The target is the ATP synthase epsilon chain from Alphaproteobacteria.

Target sequence: MLKEMSDHHLSLQLVSPNQDFFEGIIDMVVLPGEDGDFSVLPEHAPIITYLRPGKITIIEEKNKEHIYFVGSGFVKVEKNNCQVLVDYIKKSSDFNIEISRQELSKLLTEIEKESDQTQLKSLLEKKEILEEEVSFLESMK

Starting nanobody, numbered sequentially along the chain: QVQLVESGGGLVQAEGSLRLSCLVSGDVDSLNNMGWYRQAPGKQREFVARIFMEVFIKYADSVRGRFTISKDNSKKTLYLQMGSLQPEDTAVYYCRLFYGRVYWGQGTQVTVSS

Here is the predicted structure of the unmutated complex.
Amino acid sequence: MLKEMSDHHLSLQLVSPNQDFFEGIIDMVVLPGEDGDFSVLPEHAPIITYLRPGKITIIEEKNKEHIYFVGSGFVKVEKNNCQVLVDYIKKSSDFNIEISRQELSKLLTEIEKESDQTQLKSLLEKKEILEEEVSFLESMK
Amino acid sequence: QVQLVESGGGLVQAEGSLRLSCLVSGDVDSLNNMGWYRQAPGKQREFVARIFMEVFIKYADSVRGRFTISKDNSKKTLYLQMGSLQPEDTAVYYCRLFYGRVYWGQGTQVTVSS
């Protein structure tokens, strides 16, 4: 059966500066919104919002899943069209969880030692991203 | 039914300029994911330039600084301004639109002579 474009199908375009990652018809995408993960399905209300670094889950027909880690970006949803632009897109195979855990541990030590408020804010932002990365990798085990 | 029609190709001398156009027809209300690709004889189709979500423009390294992609939403037309053309730019140039699925034009020939 050929998949028809209709008002109950969602079109997704997932793009980063280095490469186009996904273009196609999907059943649902779960996105890392600033206020928490949210799902976009066909006939979702229009929205434009920022995305935090985190996991993206793309569900195609027959429950075929694609799971990636994305950097910061934004999403625009309109008329069953979901357009996502993010800083980078990586697969779980692009990481080594032990290295990521080691980097997080090192960063936590740096945070404990840092007294400059500007530097501390930068380190805390990196910590948040790295915690999301480790969480993503642990969920893929 | 969605169609893409390229025009503006032709024969031009090295260091010359051309402007390609791609007219989008049919039930399309967004030109937010479009690009140009090219295919030289005996080679694979290659990326040239892309515009995405009004704000993201990307060029292949080989054309950066010489080519400019743009669009006119009211005319449903994508453009490629090509300057400082070289013989290596000789190819069939294709317009690409993603709107639910991928659409390609028939292509327009660009030939750059020495």

All structures and binding effects described here were inferred by computation, and none was observed experimentally.

## Trial 1: R50L

R50, in the nanobody's CDR2, formed salt bridges with target D20 and E23. Replacing it with leucine was computed to be highly unfavorable, and no reliable pose emerged. The likely reason was that a short, uncharged side chain left two acidic residues without their partner.

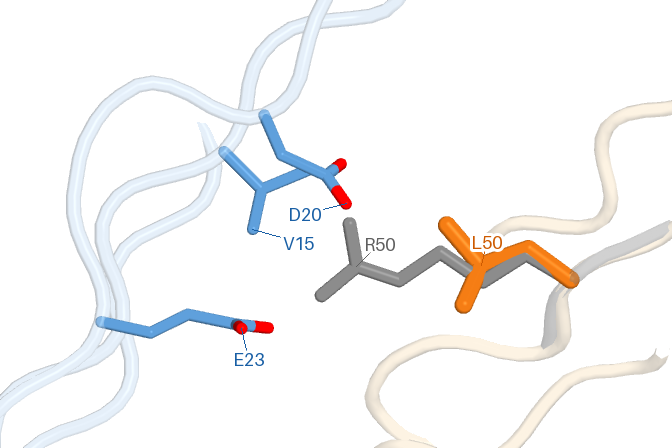
R50L overlaid on the earlier pose near V15, D20 and E23, with the old side chain gray, the new one orange and target residues blue. Dashes in these pictures mark polar contacts in a single prediction; the text follows the consensus of the predictions, so the two can differ.

## Trial 2: V55Y

V55 in CDR2 only grazed target F74 and L85. The V55Y variant ranked far lower than the reference, still the starting design. It could not be placed with confidence, so any explanation is tentative, but tyrosine may have been too bulky here.

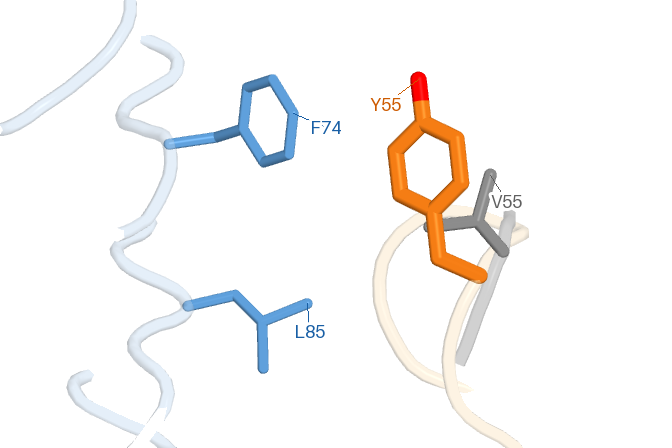
V55Y with target F74 and L85.

## Trial 3: F52V and M53D

In CDR2, F52 lay against target Q13, V15, Q83 and L85, and M53 against F74 and Q83. With both mutations, the nanobody was expected to be a much weaker binder and had no dependable pose. Losing the ring and putting a charge beside a hydrophobic patch could each have hurt.

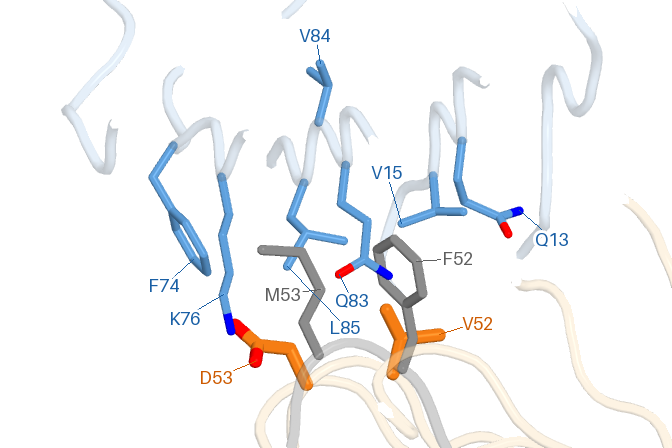
F52V and M53D with target Q13, V15, F74, Q83 and L85.

## Trial 4: D29G and F56I

D29 in CDR1 made a salt bridge with target K79, while F56 in CDR2 covered target V15, P17 and L85. This pair ranked far below the reference. With no credible complex to inspect, neither mutation could be singled out as the cause.

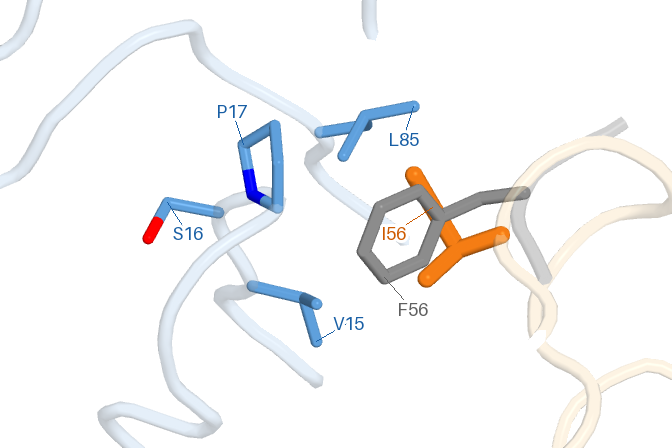
F56I with target V15, P17 and L85.

## Trial 5: F98Y and Y99D

In CDR3, F98 rested on target Q13, E23 and G24, and Y99 made only marginal contact with target M5. The double mutation was computed to be favorable and became the reference.

Y98 kept its packing on Q13 and E23 and added hydrogen bonds to target S11 and the G24 backbone, while D99 bonded to target N81. In CDR1, S30 and N32 gained hydrogen bonds to target Q83, although D29 now merely touched K79. Better pairing with these polar strands probably helped, but the two mutations' shares were unknown.

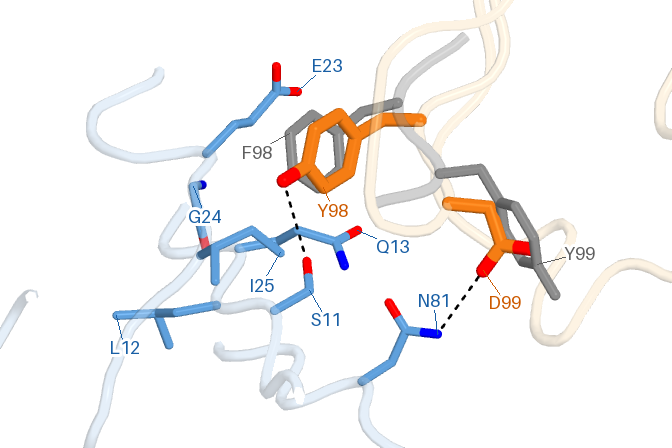
F98Y and Y99D with target S11, Q13, E23, G24 and N81.

## Trial 6: G100H

G100 in CDR3 hardly reached target S11, I25 and N81. With histidine there, the design was expected to be a stronger binder, and it was carried forward. H100 hydrogen-bonded to target S11 and the K79 backbone and leaned on N80. Its compact, polar ring seemed to fill space that glycine had left empty.

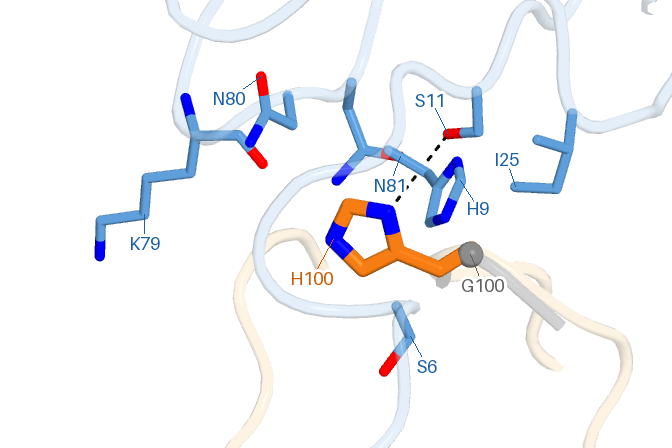
G100H with target S11, I25, K79, N80 and N81.

## Trial 7: H100Q

Glutamine replaced H100, which contacted target S11, K79 and N80. The variant ranked lower than the reference. Q100 packed against S11 but made neither hydrogen bond, suggesting that polarity alone was insufficient and that histidine's shape positioned its bonding atoms.

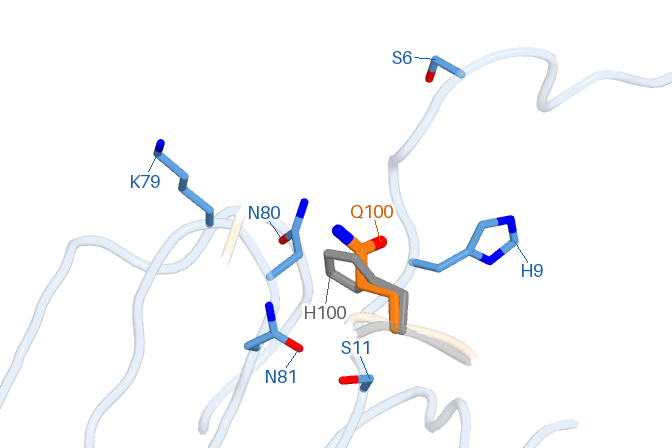
H100Q with target S11, K79 and N80.

## Trial 8: D29G, S30T and F56L

Nanobody D29 touched target K79, S30 bonded to target Q83, and F56 covered target V15, P17 and L85. The three mutations together were computed to be about neutral, so the reference stayed.

G29 made little contact, T30 kept the Q83 bond and reached target N81, and L56 retained P17 and L85. H100 shifted its backbone partner from target K79 to H9. Evidently this background could do without both D29 and an aromatic ring at 56.

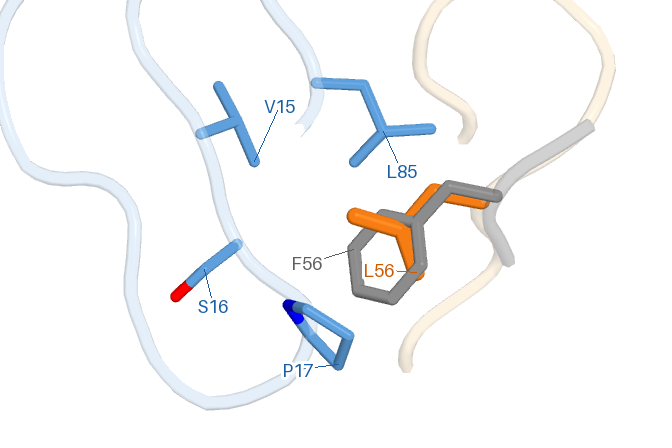
F56L with target V15, P17 and L85.

## Trial 9: N33Y

N33 in CDR1 hydrogen-bonded to target Q13 and E23. Tyrosine in its place was computed to be strongly unfavorable, leaving no trustworthy pose. A large ring probably could not fit where the small amide had linked two polar side chains.

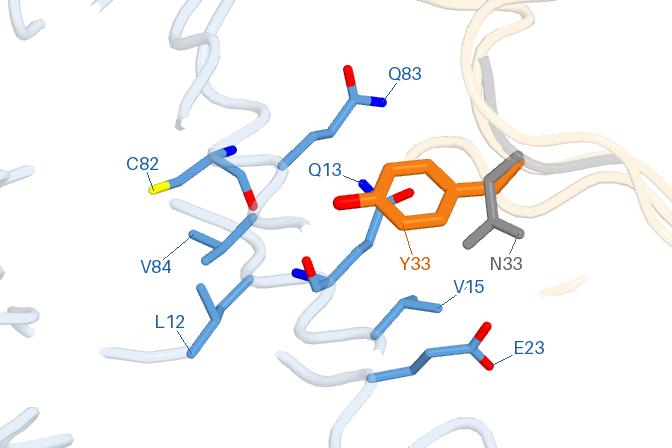
N33Y overlaid on the earlier pose, near target Q13, V15, E23 and Q83.

## Trial 10: D29S, F56S and K58R

Nanobody D29 still touched target K79, F56 covered target V15, P17 and L85, and K58 in CDR2 bonded to the target's P17 backbone. The triple variant ranked higher and took over as the reference.

S29 stayed against K79, and S56 kept only L85. R58 packed on target N18 and formed a salt bridge with D20. In CDR3, Y98 regained a bond to target S11 that had lapsed, and H100 switched from the target's K79 backbone to that of H9. The new salt bridge was a plausible source of the gain, though K58R was never tested alone.

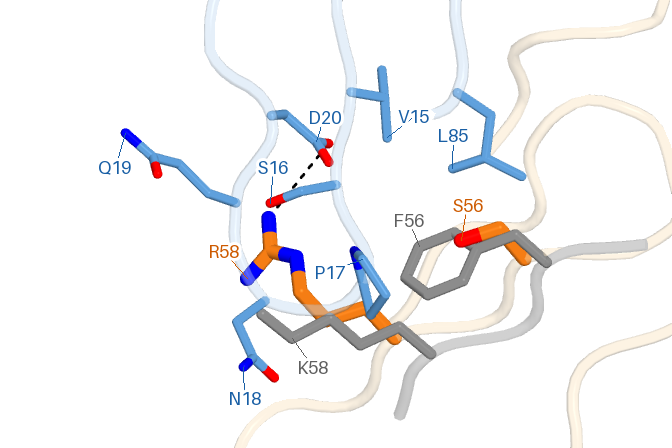
F56S and K58R with target V15, P17, N18, D20 and L85.

## Trial 11: S56F, Y98F and H100G

Nanobody S56 touched target L85, and Y98 bonded to target S11 and G24. In this reference, H100 nestled among target M5, S6, S11, I25 and N80, bonding to the H9 and N80 backbones. Reverting all three was expected to give a much weaker binder.

F56 packed on target F74 and L85, but F98 lacked both hydrogen bonds and G100 scarcely touched anything. Extra hydrophobic contact apparently could not make up for the CDR3 losses.

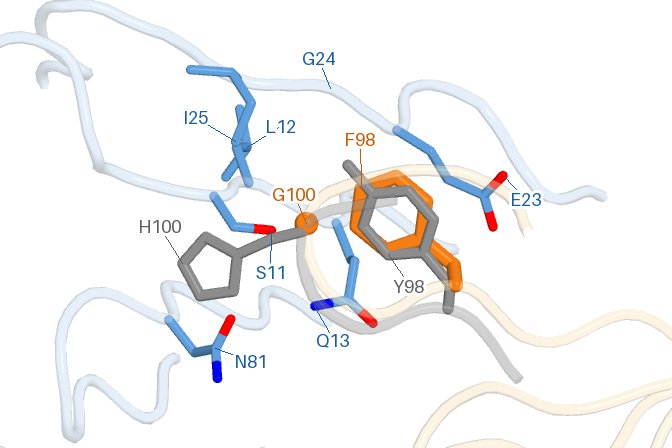
H100G and Y98F with target S11, Q13, E23, G24 and I25.

## Trial 12: S56N, R58T and H100N

These mutations replaced S56 beside target L85, R58 on target N18 and D20, and H100 between the target's N-terminal helix and its N80 loop. The result ranked far lower.

N56 kept L85, but T58 only brushed target P17, and N100 retained just I25. Nanobody R50 also lost its salt bridge to D20, and S30 its bond to target Q83. The shorter side chains at 58 and 100 probably could not reach the former partners.

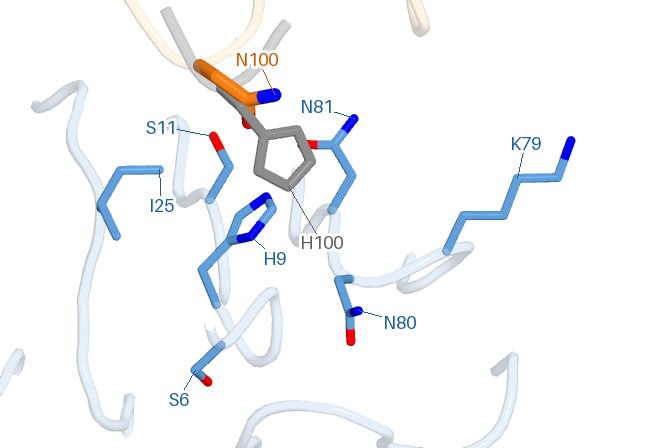
H100N with target S6, H9, S11, I25 and N80.

## Trial 13: R58N and H100Y

R58 paired with target D20, and H100 bonded to the target's H9 and N80 backbones. Changing both was computed to be very unfavorable.

N58 bonded to the target's P17 backbone, while Y100 packed on target L2, S6 and S11 and bonded to the K79 backbone. However, neither 58 nor R50 now formed a salt bridge with D20, and Y98 and D99 lost their bonds to target S11 and N81. The larger ring may have displaced CDR3, though the lost charge could have mattered as much.

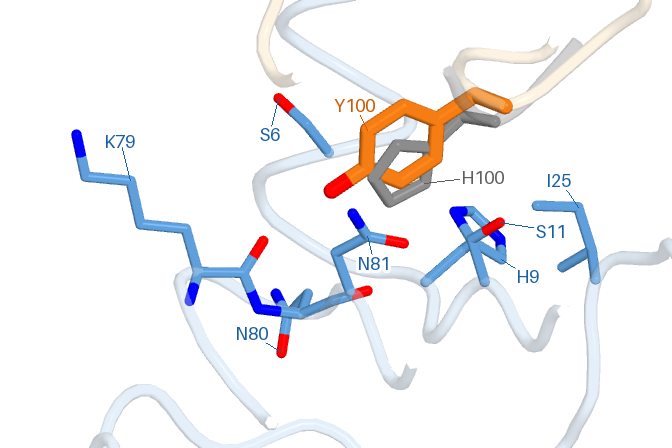
H100Y with target S6, H9, S11, K79 and N80.

## Trial 14: S30N

S30 in CDR1 hydrogen-bonded to target Q83. Asparagine there ranked about level with the reference and was not kept. N30 made the same bond, as threonine had earlier, so the position seemed to accept several small polar residues.

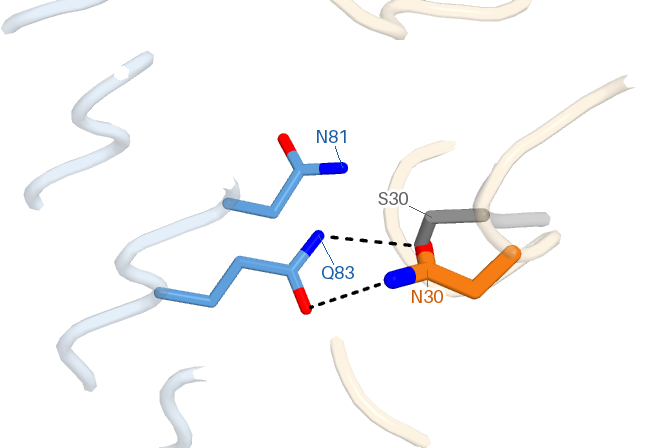
S30N with target N81 and Q83.

## Trial 15: R50K

In the reference, nanobody R50 formed a salt bridge with target D20 and bonded to the S16 backbone. With lysine, expected binding was essentially unchanged, and arginine stayed. K50 gave up the backbone bond but paired with both D20 and E23. Set beside R50L, this suggested that a long, positively charged side chain was what counted.

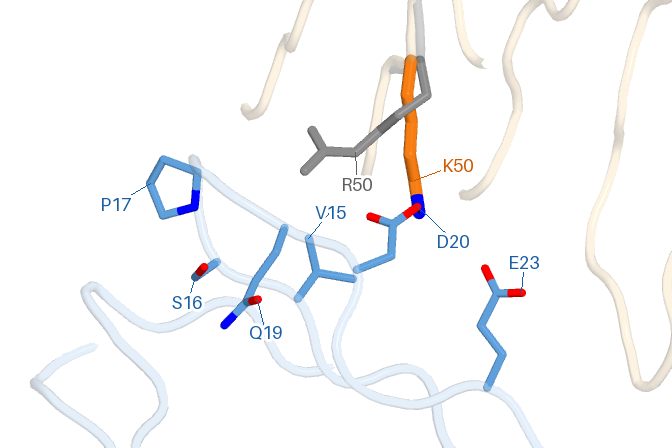
R50K with target S16, D20 and E23.

## Trial 16: M53L

M53 in CDR2 lay against target F74, K76 and Q83. The leucine variant was expected to be a stronger binder and became the reference. L53 touched the same three residues, and nearby V55 packed on F74, as it also had in the neutral S30N variant. The contacts therefore did not explain the gain well, although a less flexible hydrophobic side chain may have fitted more snugly.

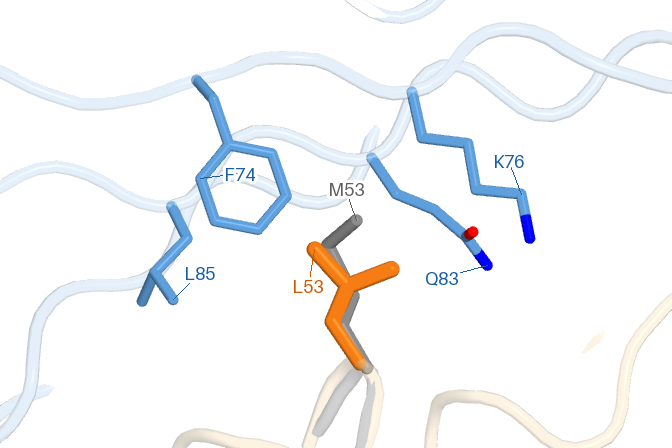
M53L with target F74, K76, Q83 and L85.

## Trial 17: S29D, R58K and H100G

Nanobody S29 now bonded to target S6 and touched K79, R58 paired with target D20, and H100 filled its site beside target H9 and N80. Restoring the three starting residues ranked lower.

D29 bonded to target N80 and K58 to the N18 backbone, but 58 no longer paired with D20, and G100 made only faint contact. Those two losses probably outweighed the new bonds.

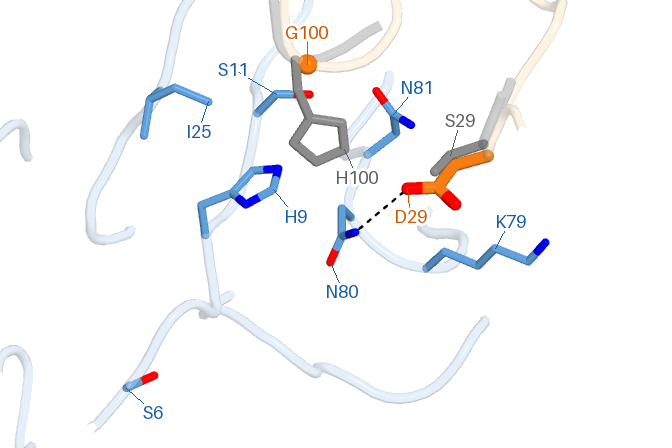
H100G and S29D with target S6, S11, I25, K79 and N80.

## Trial 18: S29Y, N32W and H100Y

In CDR1, S29 contacted target S6 and K79, and N32 bonded to target Q83, while H100 sat against the target's N-terminal helix and N80. Introducing three large aromatics was computed to be highly unfavorable, and no convincing pose was found. Crowding was a reasonable guess, but it could not be assigned to one position.

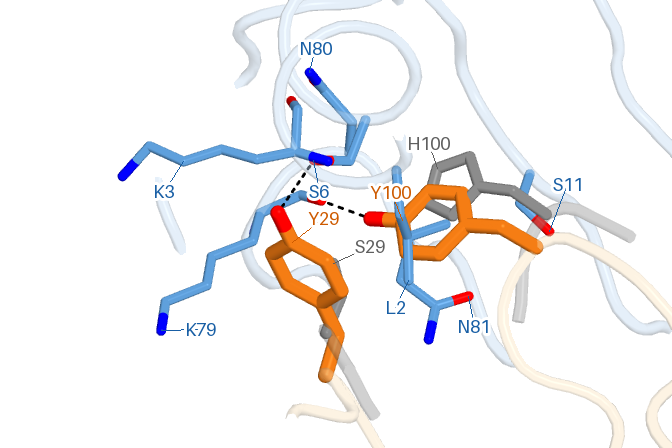
H100Y and S29Y with target L2, S6, S11, K79 and N80.

## The final design and what the target wants

The best design was the one from trial 16, carrying D29S, M53L, F56S, K58R, F98Y, Y99D and G100H. It ranked far higher than the start, and its interface was predicted with confidence.

Final sequence: QVQLVESGGGLVQAEGSLRLSCLVSGDVSSLNNMGWYRQAPGKQREFVARIFLEVSIRYADSVRGRFTISKDNSKKTLYLQMGSLQPEDTAVYYCRLYDHRVYWGQGTQVTVSS

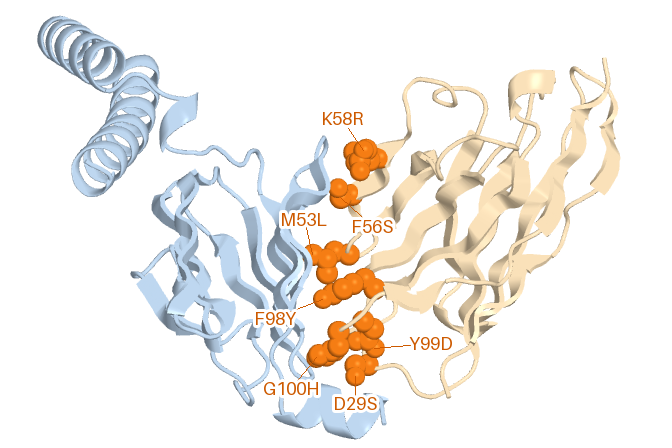
The final complex, with the target pale blue, the nanobody pale orange and the side chains that differ from the start as orange spheres.

The predictions favored positive charge facing the target's acidic residues: arginine or lysine at nanobody 50, and arginine at 58, both near D20. R96, never varied, paired with target E23. Over the strand surface around target V15, F74 and L85, the favored arrangement was F52 with leucine at 53 and valine at 55. Position 56 did not need a ring.

In CDR3, the predictions favored Y98 and D99, introduced together, for hydrogen bonds to target S11, G24 and N81. Histidine was the preferred residue at 100, where it both packed and bonded to the target's backbone. In CDR1, small polar residues suited 29, 30, 32 and 33, with the latter three bonding to target Q83, Q13 and E23.

The changes to avoid, by these predictions, were removing the charge at 50, replacing H100, and putting tyrosine at 33 or 55. Neutral residues at 58, F52V with M53D, and aromatics at 29 and 32 also fared poorly, though only in combinations that left individual blame uncertain.